Target, a CHY-type domain-containing protein from Corynebacterium: MKIRGAIDAEGRCKHWHSPLDVVANKCANCGEYFACALCHAELTDHEFGPMLVDAPAALCGSCDLEMDYRLYSSVEACPQCGHMFNPGCSAHAGIYFQVTS

Starting antibody Fv: VH: QVQLQQWGAGLLKPSETLSLTCAVYGGSFNHYHWSWIRQPPGKGLEWIGEITPGGSTIYNPSLKSRVTMSVDTSKNQFSLKVSSVTAADTAVYFCARILPDFFEMDVWGKGTTVTVSS VL: QSVLTQPPSASGTPGQRVSISCSGSSSNSGKSVVWWYQQLPGTAPKLLIFFNKRRPSGVPDRFSGSKSGTSASLAISGLRSEDEADYYCAARDLKESIPVFGTGTKVTVL

In silico complex, binder last:
Amino acid sequence: MKIRGAIDAEGRCKHWHSPLDVVANKCANCGEYFACALCHAELTDHEFGPMLVDAPAALCGSCDLEMDYRLYSSVEACPQCGHMFNPGCSAHAGIYFQVTS
Amino acid sequence: QVQLQQWGAGLLKPSETLSLTCAVYGGSFNHYHWSWIRQPPGKGLEWIGEITPGGSTIYNPSLKSRVTMSVDTSKNQFSLKVSSVTAADTAVYFCARILPDFFEMDVWGKGTTVTVSS
Amino acid sequence: QSVLTQPPSASGTPGQRVSISCSGSSSNSGKSVVWWYQQLPGTAPKLLIFFNKRRPSGVPDRFSGSKSGTSASLAISGLRSEDEADYYCAARDLKESIPVFGTGTKVTVL
Repeated sequence: MKIRGAIDAEGRCKHWHSPLDVVANKCANCGEYFACALCHAELTDHEFGPMLVDAPAALCGSCDLEMDYRLYSSVEACPQCGHMFNPGCSAHAGIYFQVTS
Repeated sequence: QVQLQQWGAGLLKPSETLSLTCAVYGGSFNHYHWSWIRQPPGKGLEWIGEITPGGSTIYNPSLKSRVTMSVDTSKNQFSLKVSSVTAADTAVYFCARILPDFFEMDVWGKGTTVTVSS
Repeated sequence: QSVLTQPPSASGTPGQRVSISCSGSSSNSGKSVVWWYQQLPGTAPKLLIFFNKRRPSGVPDRFSGSKSGTSASLAISGLRSEDEADYYCAARDLKESIPVFGTGTKVTVL
């Protein structure tokens, strides 16, 4: 899977230097995966669009597993390959997915 | 709840080195970037730099030659040193947490007043 | 030269709407994003808005952010006395890849 803004094979970007940050998110407005929100802002001319909660739109850059909101929000590591995710990203779920109250 | 507690010497003479420490309580140290920001009296905010838990740094180019940041992961702490201070370095210094992905500084320390005598 | 310029002050009476502009070279057509910070007197800054218009949990919806071209704006509707504070925008300098703060705006509630 192609991840825009990635600087390595696992989808890490130049803005964030953590081995845990291998999750990419799909933008609903262009259908592409981005390594982080700054990558999207630098590479595009539109706002990041949230995906439906049942759409596969979170990507593990280590193994290419696509996850919907329910799966992604319930795990601390990739359920396919075991690579740990960064739990600090949980505050931003409503930007990546159309989470209703 | 994450809290940042900061300390260091508040009164310096010109040419001395400013040294401040920020400790992280109630949350992870290893999942975020950490920053220092300063504010001279009656003036605006100036970003100084940021550091990762692994010790990688990015500094404001206007200060880069005099600034060193470091981490002590065993204590959940990060530190700032500013060498060769002058009166222009008089400010309130804040530490802050940087969140991944959107890079907002969501939690700030309460500030440390540093005065460089004339 | 300042990278992000804000008006030095703004004022209103309770209930009014106040807007603060933020403009500079780090804002360009569609590629820069803006943060806003509120600083109450004698306190540390507090995150108010990120990525142009997003509000963190706990920030009332009477605070809103927008961006059009190279200019960003923070609006405070239903102005209250507790909104008397300094407000700073921030953006990322695309050439230096670092955060830069705006010049700051003091909001006074009359």

The site combines target loops (K14 to D21, T44 to E47) with helical stretches around A37 to E42 and P87 to Y96. CDR-H3 lies across target W16, A37, H92 and Y96, CDR-H1 reaches W16, L20 and P87, and VL covers L38, E42, E47 and I95. Binder residues are labelled VH or VL and numbered sequentially along each chain, without an antibody numbering scheme. All structures and binding effects here are computed, and none is measured.

Round 1 is VH P100S+D101S, in CDR-H3. This variant is predicted to show weaker binding than the starting design, which is the first reference. There, VH P100 rests against target W16, G88 and C89, while VH D101 hydrogen-bonds to target Y96 and, backbone to backbone, to A37. The variant yields no reliable pose, so its contacts are unknown and neither serine can be blamed alone. Both mutations are dropped.

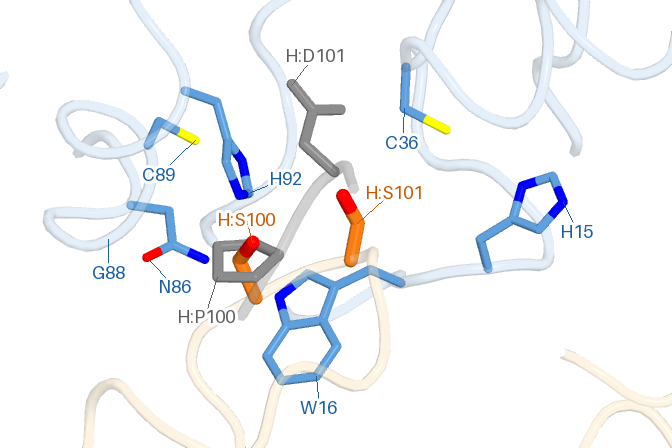
VH P100S+D101S with target H15, W16, C36, N86, G88, C89 and H92, showing old side chains in gray, new ones in orange and target residues in blue. In every panel, a dashed line is a polar contact in that particular model; a bond that most other predictions lack is treated as absent in the text.

Round 2 is VH T52E+F103G. The resulting complex is expected to be far tighter than with the reference. In CDR-H2, threonine has no lasting contact, whereas the longer glutamate hydrogen-bonds to target H17. In CDR-H3, glycine gives up the phenylalanine's packing against target H15, W16 and L38, and VH D101 loses its backbone-to-backbone bond with target A37. The new bond may explain the gain, but this round cannot separate the mutations. Both enter the reference.

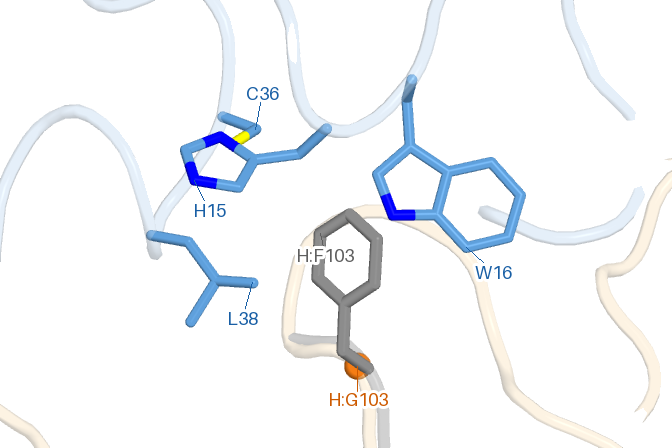
VH F103G with target H15, W16, C36 and L38.

Round 3 is VL F50W, in the framework. This form is predicted to grip the target less tightly. Phenylalanine touches target I95, and tryptophan reaches H92 as well. Although some neighbours gain contacts, VH L99 leaves target H92, VL W35 leaves L38 and VL F51 leaves A37. The larger ring may unsettle the surrounding packing, and the reference keeps phenylalanine.

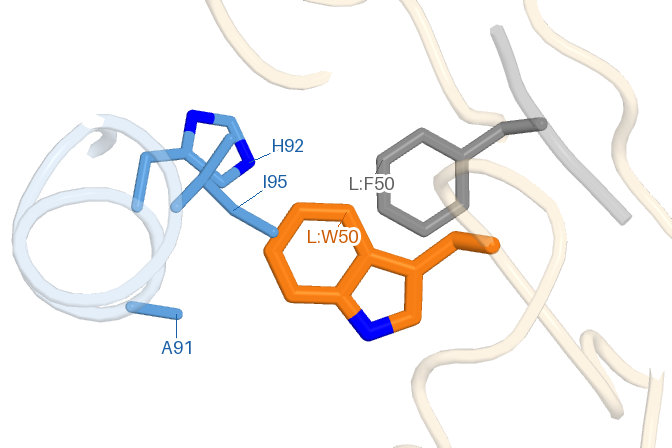
VL F50W with target A91, H92 and I95.

Round 4 is VH H33A, in CDR-H1. Expected effect on affinity: strongly detrimental. The histidine lies against target W16, and a methyl group probably cannot replace that ring-to-ring contact. No dependable model of the alanine complex is available to check this. The mutation is discarded.

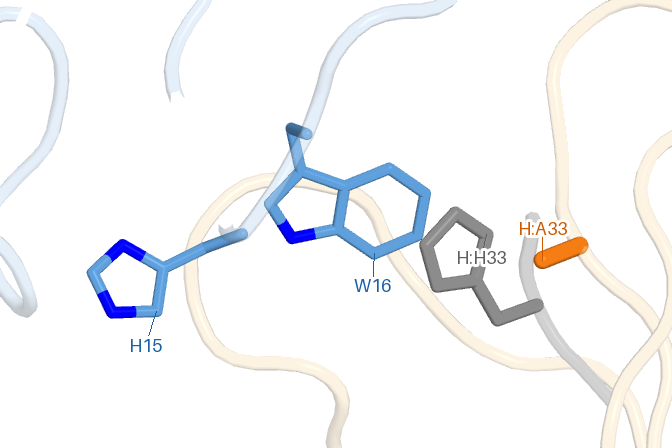
VH H33A with target H15 and W16.

Round 5 is VL K31L, in CDR-L1. With this mutation, the modelled complex stays about as strong as before. Lysine only grazes target A41, E42 and T44, and leucine grazes A41 alone. New packing of VL F51 on target F48 and VL R92 on target L38 brings no evident benefit. The position seems peripheral, and lysine stays.

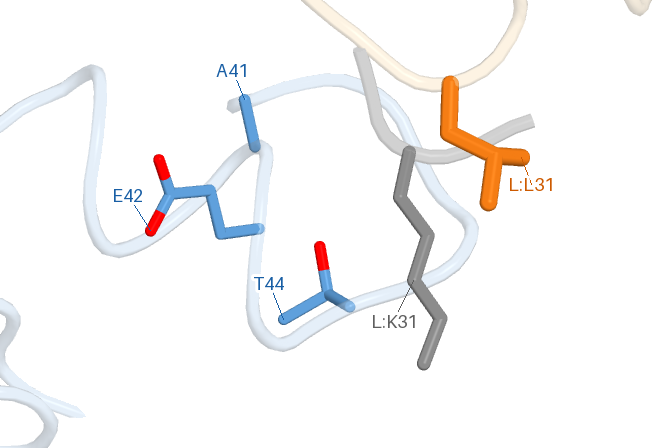
VL K31L with target A41, E42 and T44.

Round 6 is VH D101F + VL V33F. Predicted affinity goes down. The aspartate hydrogen-bonds to target Y96 and the A37 backbone. Its replacement spreads over target N25, A35, C36, A37 and Y96 and makes a main-chain bond to A37, but loses the bond to Y96. In CDR-L1, VL F33 meets target A37, where valine only brushes L38 and A41. Added bulk may displace useful packing, since VL W35 leaves target L38 and VL F51 leaves A37. Neither mutation is tested alone, and neither is kept.

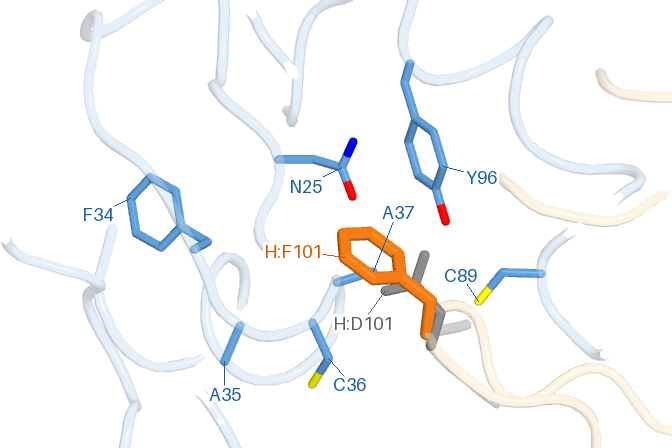
VH D101F with target N25, F34, A35, C36, A37, C89 and Y96.

Round 7 is VH E52T. The variant is expected to show far weaker binding than the reference. Restoring threonine removes the hydrogen bond to target H17 and leaves the position without a stable partner. Because VH G103 is still present, this comparison isolates the glutamate and indicates that it matters greatly in this background. It does not establish whether the glycine helps. The reference stands.

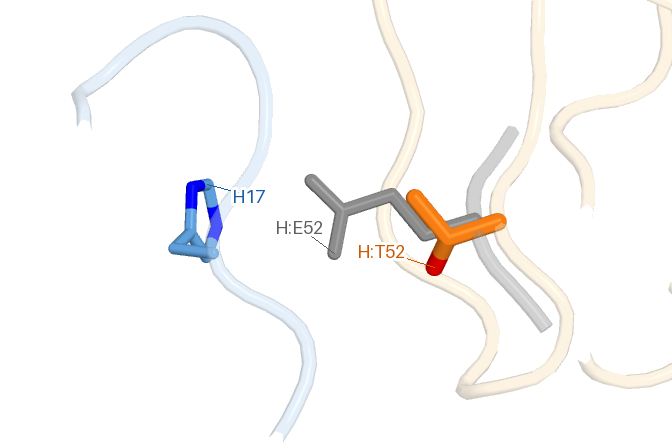
VH E52T with target H17.

Round 8 is VH Y32R+F102H. The complex bearing this pair is predicted to be much looser. VH Y32 sits on target G88, while arginine only skims P87 and G88. VH H102 keeps the phenylalanine's partners, target A37, H92, I95 and Y96, but a polar ring may suit this largely hydrophobic patch poorly. Either change could account for the loss, and both are dropped.

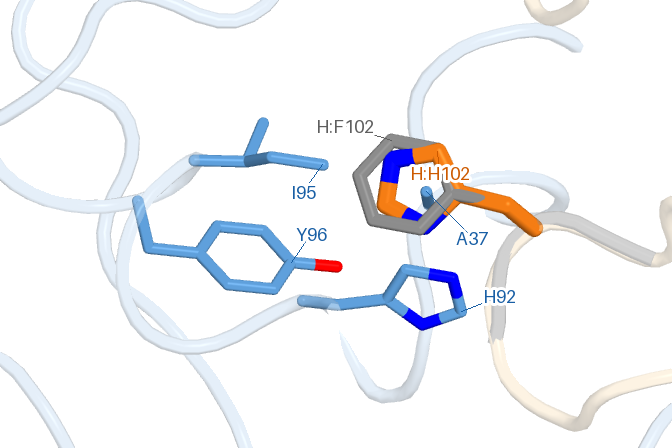
VH F102H with target A37, H92, I95 and Y96.

Round 9 is VH E52S. This form is expected to hold the target far less tightly. Like threonine, serine loses the bond to target H17 and finds no substitute. A hydroxyl can form hydrogen bonds, but on so short a side chain it apparently cannot span the gap. Glutamate stays.

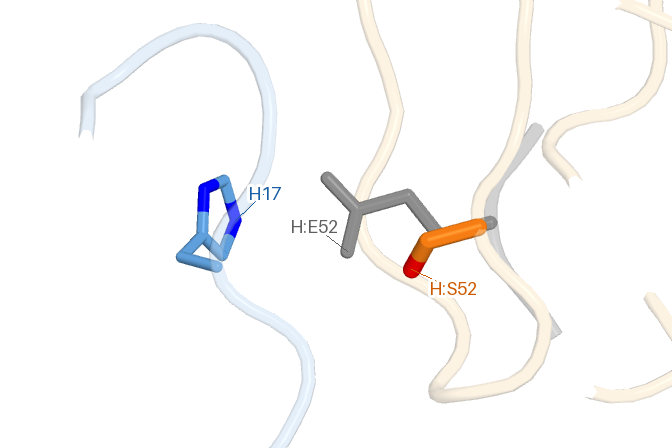
VH E52S with target H17.

Round 10 is VL G30S, in CDR-L1. Effect on affinity: essentially none expected. Neither glycine nor serine keeps any contact with the target, so the small addition probably lies outside the interface. The reference is unchanged.

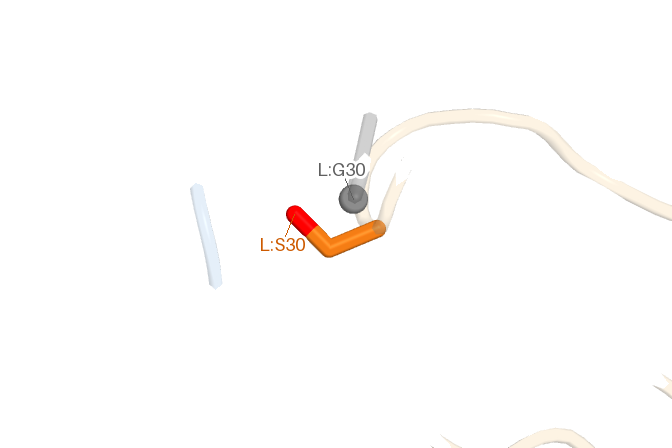
VL G30S, with no target residue near enough to be drawn.

Round 11 is VH D101G. Owing to this mutation, the complex is predicted to weaken sharply. Aspartate packs against target C36 and Y96 and bonds to Y96 and the A37 backbone. Glycine has only glancing contact with target W16, C36, A37 and L38. With round 6, this suggests that the spot favors a side chain that both fills it and accepts hydrogen bonds. Glycine may also make CDR-H3 more mobile. Aspartate is retained.

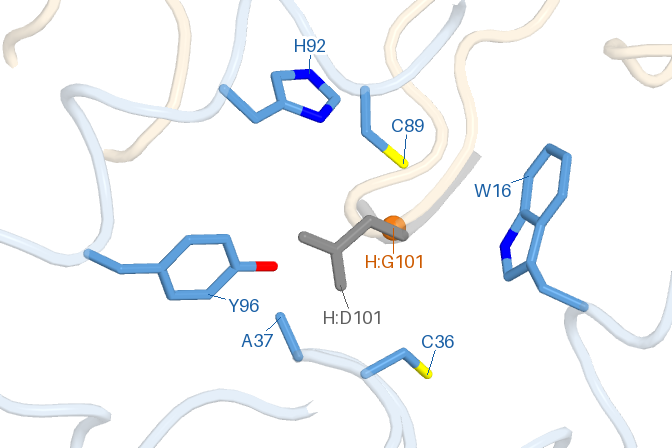
VH D101G with target W16, C36, A37, C89, H92 and Y96.

Round 12 is VH L99Y, in CDR-H3. Predicted affinity falls steeply. Leucine touches target H92, whereas tyrosine covers G88, A91 and H92 and bonds to the G88 backbone. Around it, however, VH H31 loses its backbone bond to target N86, VH Y32 leaves G88 and VH P100 leaves C89. The ring seems to gain its contacts at its neighbours' expense, and it is not carried forward.

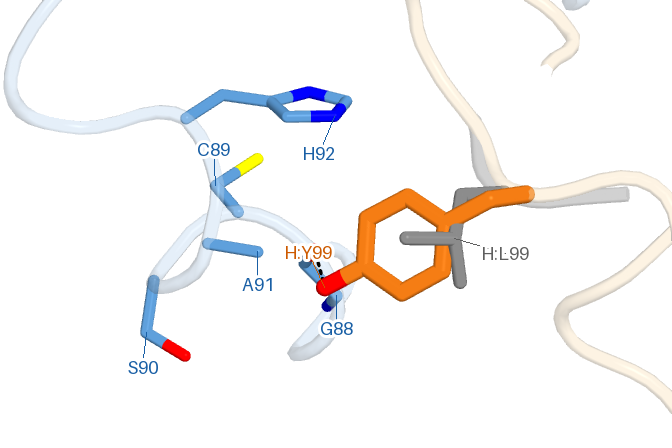
VH L99Y with target G88, C89, S90, A91 and H92.

Round 13 is VL R54Y, in CDR-L2. The variant is predicted to show stronger binding than the reference. Both residues lie against target I95, whose aliphatic side chain may prefer an uncharged ring. Contacts also shift across the site: VH Y32 moves from target G88 to P87, VH P100 moves from G88 to N86, VH L99 picks up G88, and VH H31 loses its backbone bond to N86. These exchanges do not clearly explain the gain. The mutation joins the reference.

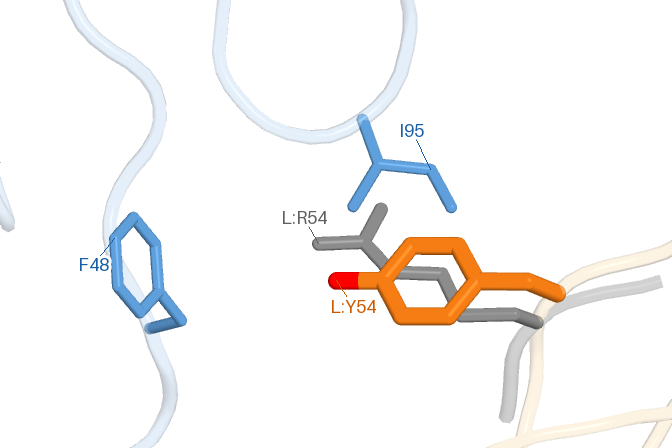
VL R54Y with target F48 and I95.

Round 14 is VH H33Y. The complex with this binder is computed to be tighter than with the reference. Tyrosine preserves the histidine's packing on target W16 and adds hydrogen bonds to D21 and the S18 backbone. VH E52 now packs against target H17 and S18 and also bonds to the S18 backbone. These added contacts with the loop appear to outweigh those lost between VH D101 and target H92 and between VL F51 and target A41. The variant becomes the reference.

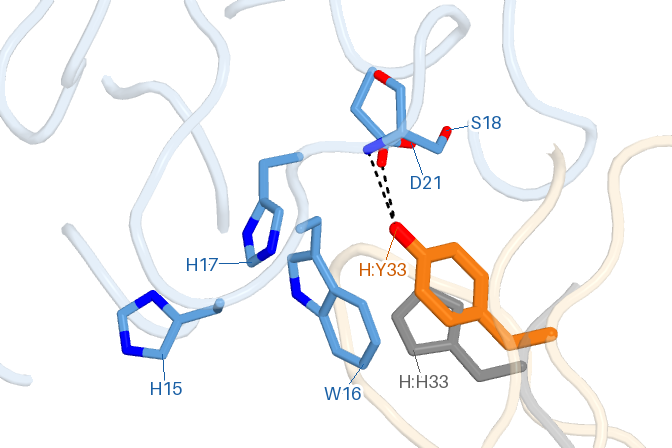
VH H33Y with target H15, W16, H17, S18 and D21.

Round 15 is VH E52H. This form is modelled to grip the target about as tightly. Histidine still packs against target S18, although it lacks the glutamate's H17 contact and S18 backbone bond. With VH Y33 present, reaching the loop may therefore matter more than a negative charge or a particular hydrogen bond. The reference keeps glutamate.

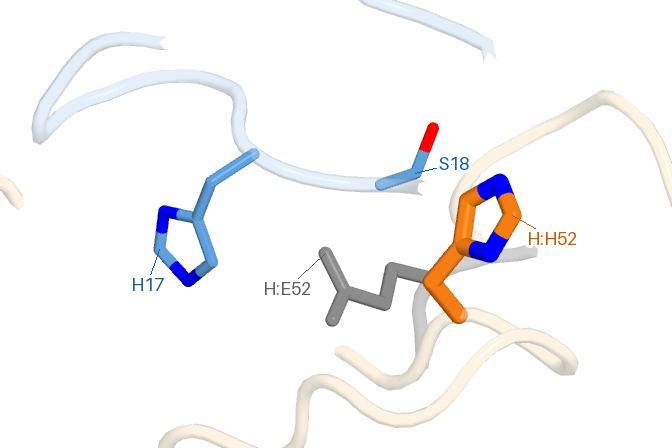
VH E52H with target H17 and S18.

Round 16 is VH E52T+P100S. Computed effect on affinity: strongly detrimental. Threonine gives up target H17 and S18, and neighbouring VH P53 also leaves S18. Serine keeps the proline's contact with target W16 and replaces packing on N86 with hydrogen bonds to D21 and N86. Round 7 makes threonine a plausible cause, but the serine's own effect is unresolved. Neither is kept.

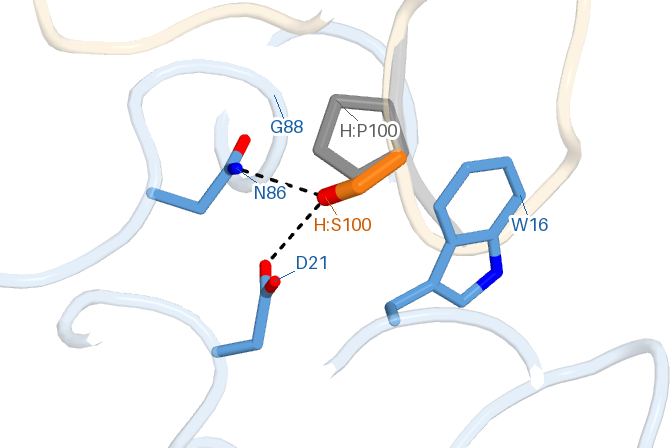
VH P100S with target W16, D21, N86 and G88.

The best design overall is the round 14 variant, which carries VH H33Y+T52E+F103G and VL R54Y and is predicted to bind far more strongly than the start: VH: QVQLQQWGAGLLKPSETLSLTCAVYGGSFNHYYWSWIRQPPGKGLEWIGEIEPGGSTIYNPSLKSRVTMSVDTSKNQFSLKVSSVTAADTAVYFCARILPDFGEMDVWGKGTTVTVSS VL: QSVLTQPPSASGTPGQRVSISCSGSSSNSGKSVVWWYQQLPGTAPKLLIFFNKYRPSGVPDRFSGSKSGTSASLAISGLRSEDEADYYCAARDLKESIPVFGTGTKVTVL

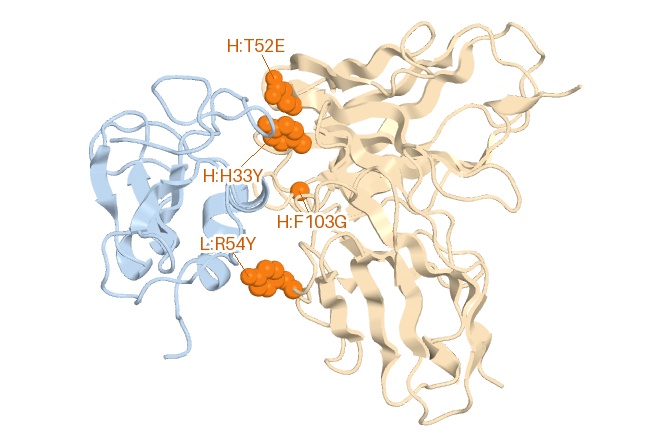
The whole final complex, with the target in pale blue, the binder in pale orange and the side chains that differ from the start as orange spheres.

The predictions favor a binder that holds the target's W16 to D21 loop and its I95 and Y96 patch together. On the loop, VH 33 does best with a ring against target W16, preferably tyrosine, which also bonds to S18 and D21. VH 52 needs enough reach to meet target H17 or S18, which glutamate and histidine both provide.

On the patch, the models favor aspartate at VH 101, bonded to target Y96 and the A37 backbone, with tyrosine at VL 54 and phenylalanine at VL 50 against target I95. VH Y32, P100 and F102 are sensible to keep, and glycine at VH 103 is compatible with the best design, although each is changed only as part of a pair. VL 30 and 31 appear indifferent to the substitutions tried.

The predictions disfavor short side chains at VH 33, 52 and 101, and larger rings at VH 99 and VL 50, where extra contacts come with losses at neighbouring positions.